How does a binder grip a surface that is both oily and charged? This site, on a rhodanese domain-containing protein from Entamoeba, presents helical phenylalanines among acidic, basic and polar residues. A partner has to cover the rings without leaving polar groups unsatisfied.

The target sequence: MDIEVDYINDEQLIQLMKDEKIKLQIFDVRSSDVGTCVIHGAINYRVTELMKKIPQILEKYHNYNYIVVHCMRSQQRGPKCARALKEAFITSKYFSTSNVSIVILAGGFSNFFNKHFQEEDLFDSIE

The starting nanobody: EVQLVESGGGLVQPGGSLRLSCAASGFTFEDYFMSWVRQAPGKGLEWVATIFLDAGDKDYVDSVKGRFTISRDNAKKSLYLQMNSLRAEDTAVYYCAKFGLGPGLSYKFYRGQGTLVTVSS

Numbering runs sequentially along each chain, not by an antibody scheme. Every structure and outcome here was computed, not measured. Each design was built on, and compared with, the best so far, the incumbent.

## Design 1: Y32L, D59Y, F99V

We begin with a substitution in each binding loop, or CDR. Tyr32 had touched target Thr36, Asp59 had bonded with target Arg73 and Asn114, and Phe99 had rested against target Phe113 and Phe117. The design ranked far worse. No reliable pose emerged, so the blame could not be assigned.

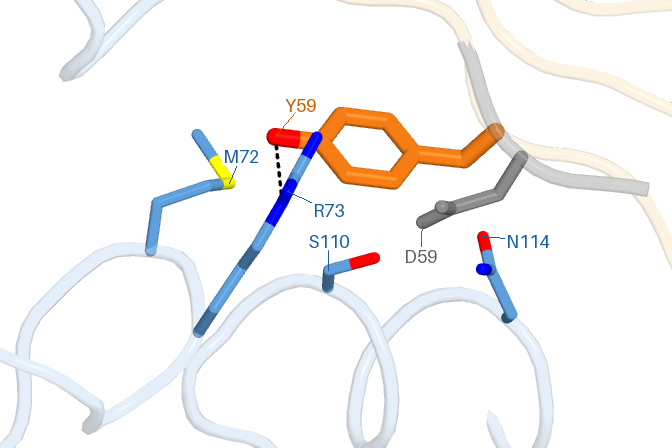
D59Y near target Met72, Arg73, Ser110 and Asn114, with the old side chain gray, the new orange and the target's residues blue. Throughout, dashed lines are the polar contacts of just the one model drawn; some don't hold up in repeat predictions, and the text doesn't count them.

## Design 2: T50V, F52W, Y107W

In CDR2, Thr50 had hydrogen-bonded to target Asn114, and Phe52 had covered target Met72 and Ser110. CDR3's Tyr107 had nestled among target Cys37, Glu120, Phe123 and Asp124. This combination ranked far worse and could not be placed with confidence. The lost threonine hydroxyl or the bulkier rings may have contributed.

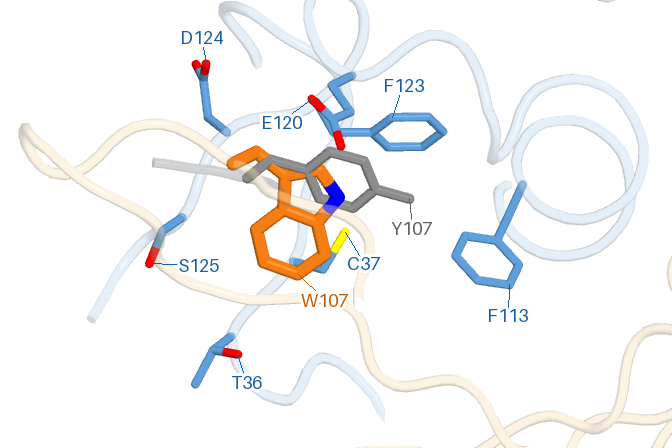
Y107W among target Cys37, Glu120, Phe123 and Asp124.

## Design 3: D57Y

Asp57, in CDR2, had formed a salt bridge with target Arg73. Tyrosine here ranked far worse. It touched target Met72 and hydrogen-bonded to the arginine, but binder Asp59 lost its own salt bridge too. Neutral contacts apparently could not replace charge pairing.

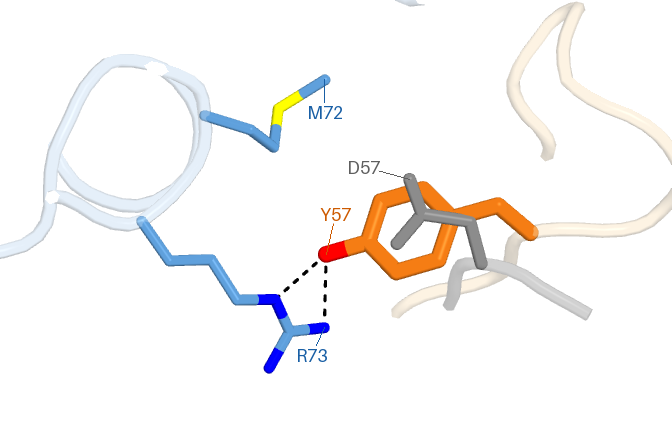
D57Y beside target Met72 and Arg73.

## Design 4: D59G, S106G, Y107D

Asp59 had paired with target Arg73, Ser106 had made a backbone hydrogen bond with target Ser125, and Tyr107 had lain against target Glu120 and Phe123. The result ranked far worse, its pose uncertain. Plausibly it hurt to remove an acid beside arginine while adding one beside glutamate.

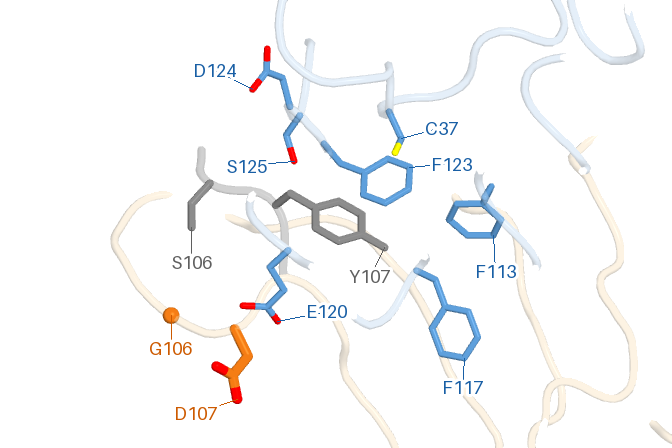
Y107D and S106G laid onto the incumbent's pose, near target Glu120, Phe123 and Ser125.

## Design 5: Y32D

CDR1's Tyr32 had leaned on target Thr36. With aspartate, the design ranked worse. A hydrogen bond to that threonine appeared, but binder Leu101 lost its backbone bond to target Ser125, suggesting that the ring had helped to seat CDR3.

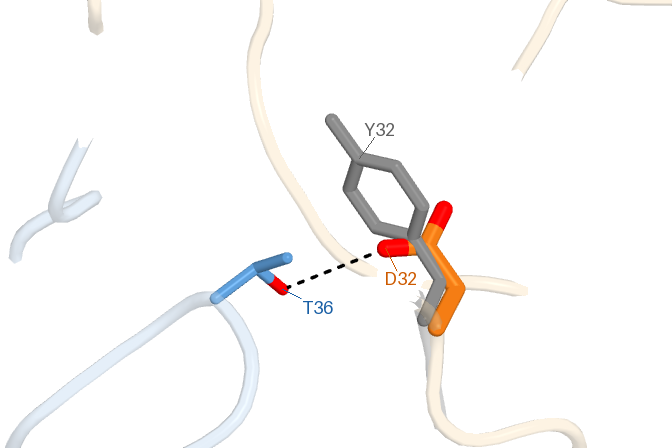
Y32D beside target Thr36.

## Design 6: Y32H, F52G, F99L

All these positions had been aromatic: Tyr32 against target Thr36, Phe52 against target Met72 and Ser110, and Phe99 against target Phe113 and Phe117. Their replacements ranked far worse and gave no dependable complex, perhaps because too much packing surface disappeared.

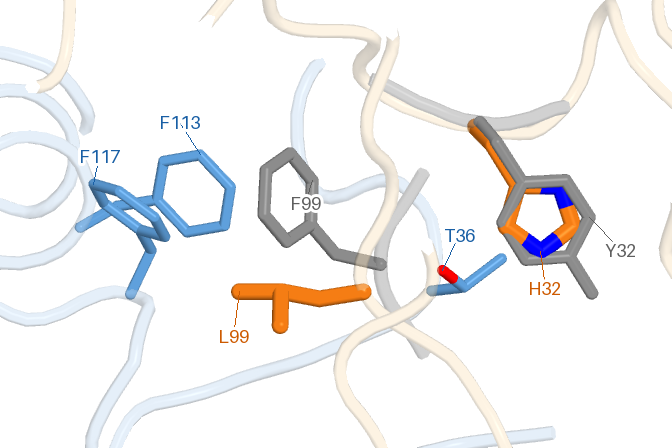
F99L and Y32H with target Thr36, Phe113 and Phe117.

## Design 7: F33I

Phe33, in CDR1, had spanned the target's Val34, Gly35, Phe109 and Phe113. This substitution alone ranked far worse. Isoleucine reached only target Phe113, so being hydrophobic was probably not enough without a broad ring to bridge loop and helix.

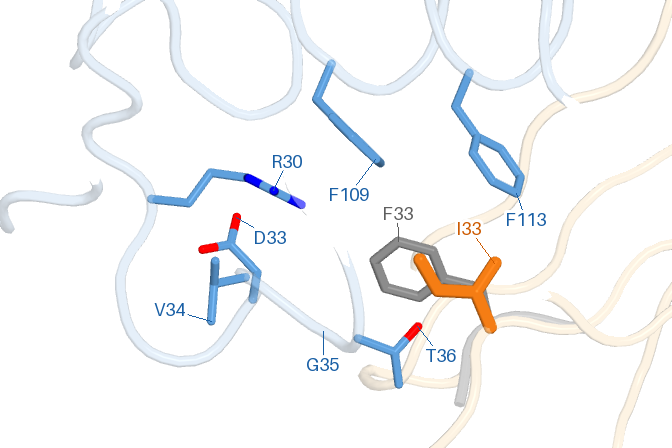
F33I facing target Val34, Gly35, Phe109 and Phe113.

## Design 8: F99I

Now consider the same exchange in CDR3, where Phe99 had met target Phe113 and Phe117. It ranked worse. Isoleucine kept those partners, but binder Leu101 lost its backbone bond to target Ser125. The branched side chain may have shifted the loop.

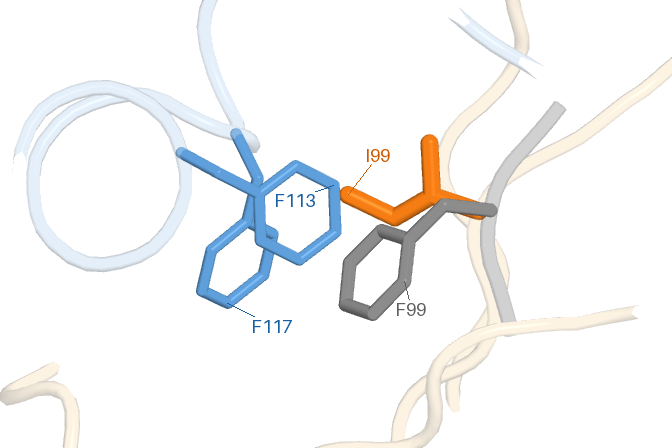
F99I against target Phe113 and Phe117.

## Design 9: D31N, F33L, F99I

CDR1's Asp31 had only grazed target Gly35 and Thr36, whereas binder Phe33 and Phe99 had shared target Phe113. The trio ranked far worse, with no trustworthy pose. Since F99I alone had cost less, the CDR1 substitutions probably added to the damage.

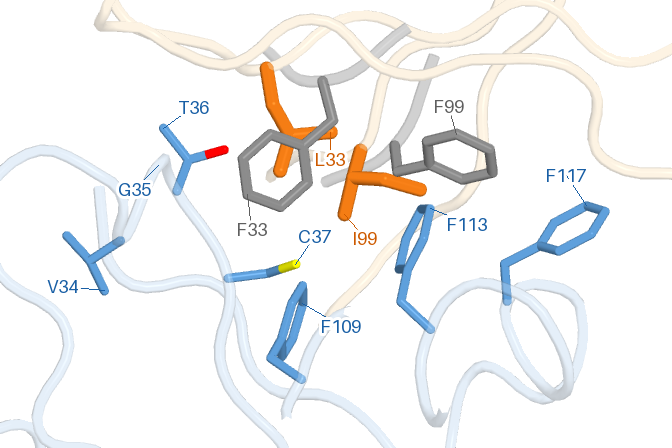
F33L and F99I near target Val34, Phe109, Phe113 and Phe117.

## Design 10: F33L, D59P, F99I

The same rings around target Phe113 were replaced, this time along with Asp59, the partner of target Arg73 and Asn114. Again the design ranked far worse, and its placement was unresolved. Proline removed a charge and may also have strained the backbone.

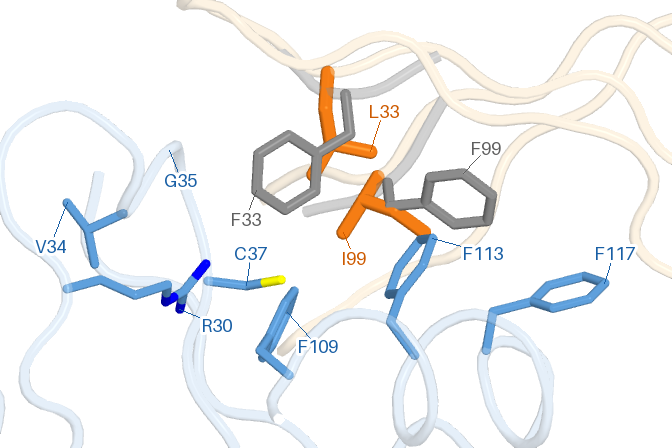
F33L and F99I with target Gly35, Phe109, Phe113 and Phe117.

## Design 11: D31S, L101R, F109Q

Asp31 had brushed target Gly35 and Thr36. In CDR3, Leu101 had held target Ser125, and the binder's Phe109 had covered target Phe117 and Gln118. This design ranked better and became the incumbent.

Arg101 still touched target Ser125 but now hydrogen-bonded to target Glu127, as did binder Tyr32. Gln109 kept target Phe117 and a backbone bond to target Glu120, while Ser31 stayed peripheral. Reaching the target's acidic end with a long, basic side chain plausibly outweighed losses such as binder Ser106's backbone bond, though no substitution was tested alone.

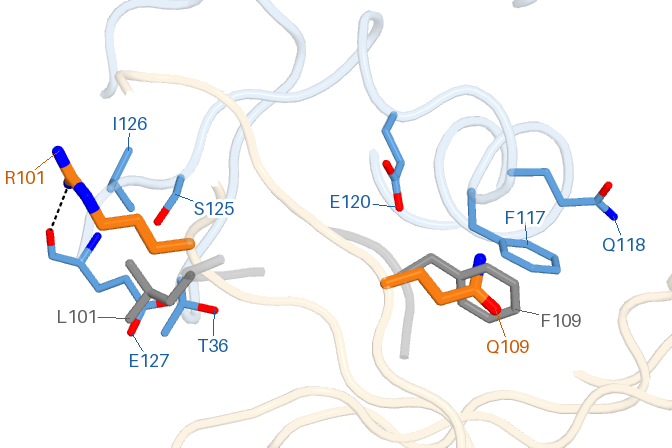
F109Q and L101R with target Phe117, Glu120, Ser125 and Glu127.

## Design 12: D59L

Asp59 had joined target Arg73 by a salt bridge and target Asn114 by a hydrogen bond. Leucine ranked far worse than the new incumbent and yielded no convincing pose. Its side chain, though similar in shape, could make neither bond, which likely explained the fall.

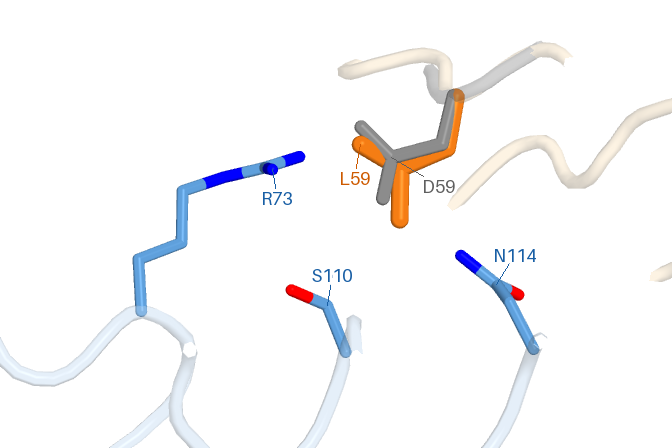
D59L laid onto the incumbent's pose, near target Arg73, Ser110 and Asn114.

## Design 13: Y107F

In the incumbent, Tyr107 had rested on target Glu120 and Phe123. Removing its hydroxyl ranked better, and the substitution was carried forward. Phenylalanine also reached target Cys37, although framework Leu45 let go of target Gln118. A less polar ring may have settled more comfortably here.

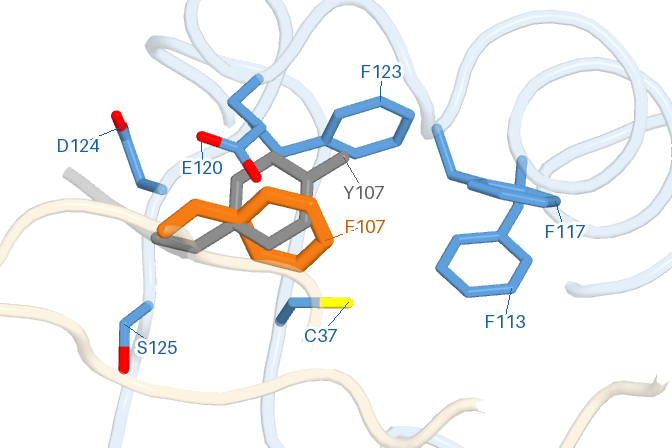
Y107F among target Cys37, Glu120 and Phe123.

## Design 14: F52Q, F107I, Q109E

Phe52 had contacted target Met72 and Ser110, Phe107 had sat against target Cys37 and Phe123, and Gln109 had made a backbone bond with target Glu120. Together the substitutions ranked far worse, leaving the pose in doubt. Lost aromatic packing and repulsion between glutamates were both possible causes.

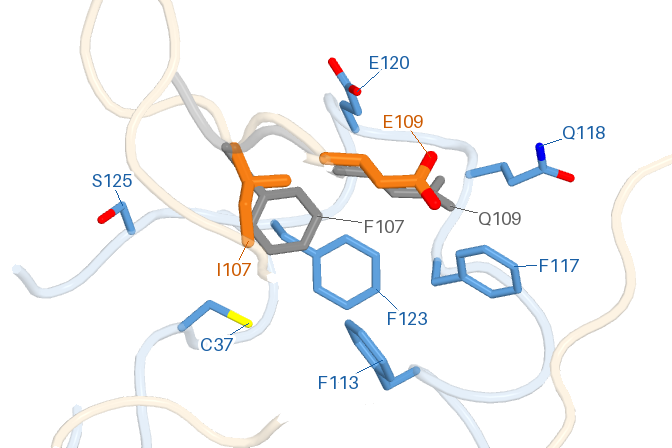
F107I and Q109E near target Cys37, Phe117, Glu120 and Phe123.

## Design 15: L53D

CDR2's Leu53 had by now come to lie against target Asp33. Aspartate in its place ranked far worse. It made no lasting contact with the target, probably because the neighbouring acids repelled each other.

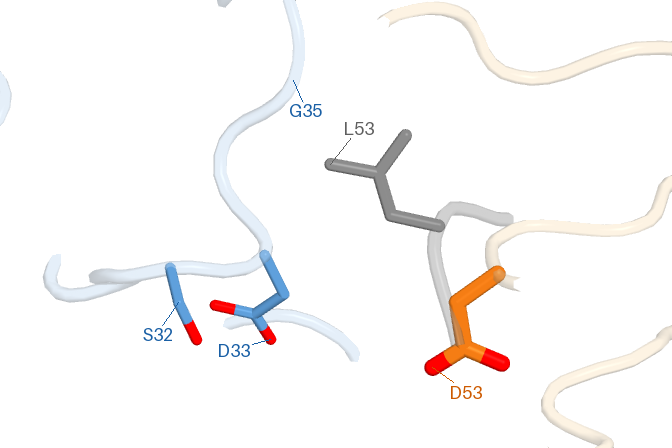
L53D beside target Ser32, Asp33 and Gly35.

## Design 16: T50S, K58D, F107I

Thr50 had bonded to target Asn114, Lys58 had skimmed target Arg73, and Phe107 had met target Cys37, Glu120 and Phe123. The design ranked worse. Yet serine kept the bond and isoleucine gained neighbours, so their contacts did not explain it. Binder Asp54 did approach target Asp33, a possible source of repulsion.

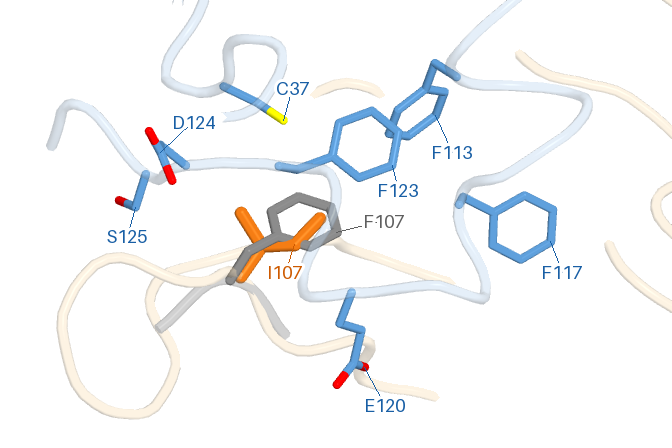
F107I among target Cys37, Glu120, Phe123, Asp124 and Ser125.

## Design 17: G56D, S106K, K108R

CDR2's Gly56 had lacked a steady partner, while CDR3's Ser106 and Lys108 had only brushed target Ser125 and Glu120, respectively. This set ranked better and took over as incumbent. Arg108 now lay against target Glu120, whereas Asp56 and Lys106 made no stable contact. Arginine beside an acid was an appealing explanation, but its effect was not isolated.

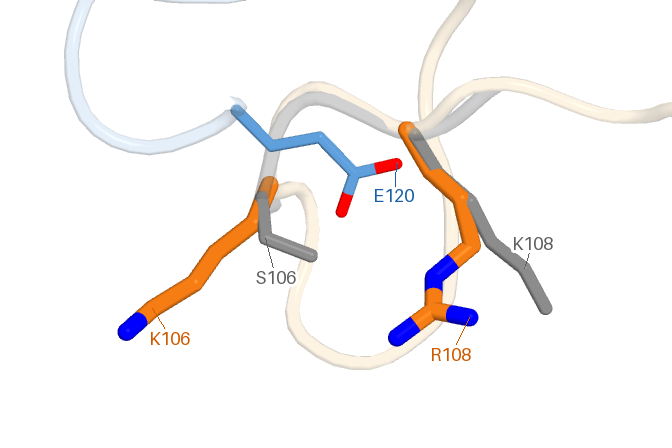
K108R and S106K with target Glu120.

## Design 18: L53V, D59G, F99Y

Leu53 had grazed target Ser32 and Gly35, Asp59 had held target Arg73 and Asn114, and Phe99 had touched target Phe113 and Phe117. The variant ranked far worse. Valine remained marginal, glycine lost the aspartate's bonds, and tyrosine kept only target Phe113. Binder Arg101 also lost its packing, suggesting that the disturbance had spread.

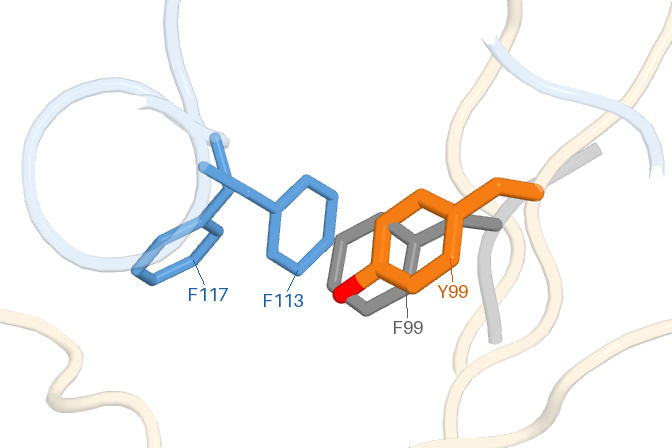
F99Y beside target Phe113 and Phe117.

## The overall best

Design 17 was the best, ranking far better than the start, with a confidently predicted interface. It carried D31S, G56D, L101R, S106K, Y107F, K108R and F109Q.

Its sequence: EVQLVESGGGLVQPGGSLRLSCAASGFTFESYFMSWVRQAPGKGLEWVATIFLDADDKDYVDSVKGRFTISRDNAKKSLYLQMNSLRAEDTAVYYCAKFGRGPGLKFRQYRGQGTLVTVSS

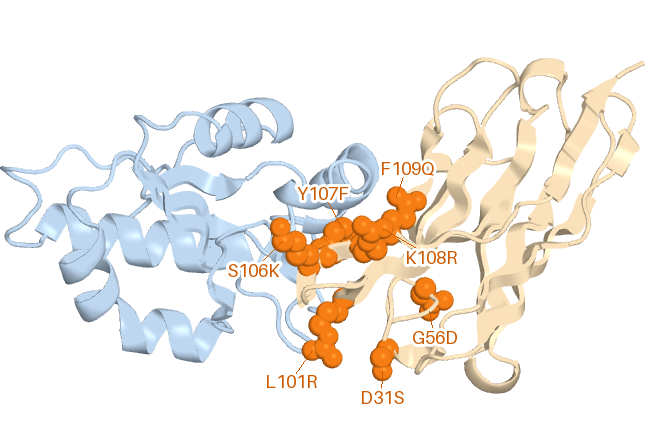
The final complex, with the target pale blue, the binder pale orange and side chains that differ from the start as orange spheres.

So what did this target want? The predictions favored phenylalanine at binder positions 33 and 99, around target Phe113, and at 107, against target Cys37 and Phe123. They favored aspartates at 57 and 59 facing target Arg73 and, less certainly, arginines at 101 and 108 near target Glu127 and Glu120. Binder Tyr32, Val37, Trp47, Thr50, Phe52 and Gln109 completed the modelled interface.

The predictions disfavored trading the central rings for aliphatic side chains, neutralizing either aspartate, or placing an acid at binder position 32 or 53. A new hydrogen bond did not make up for a lost ring or salt bridge.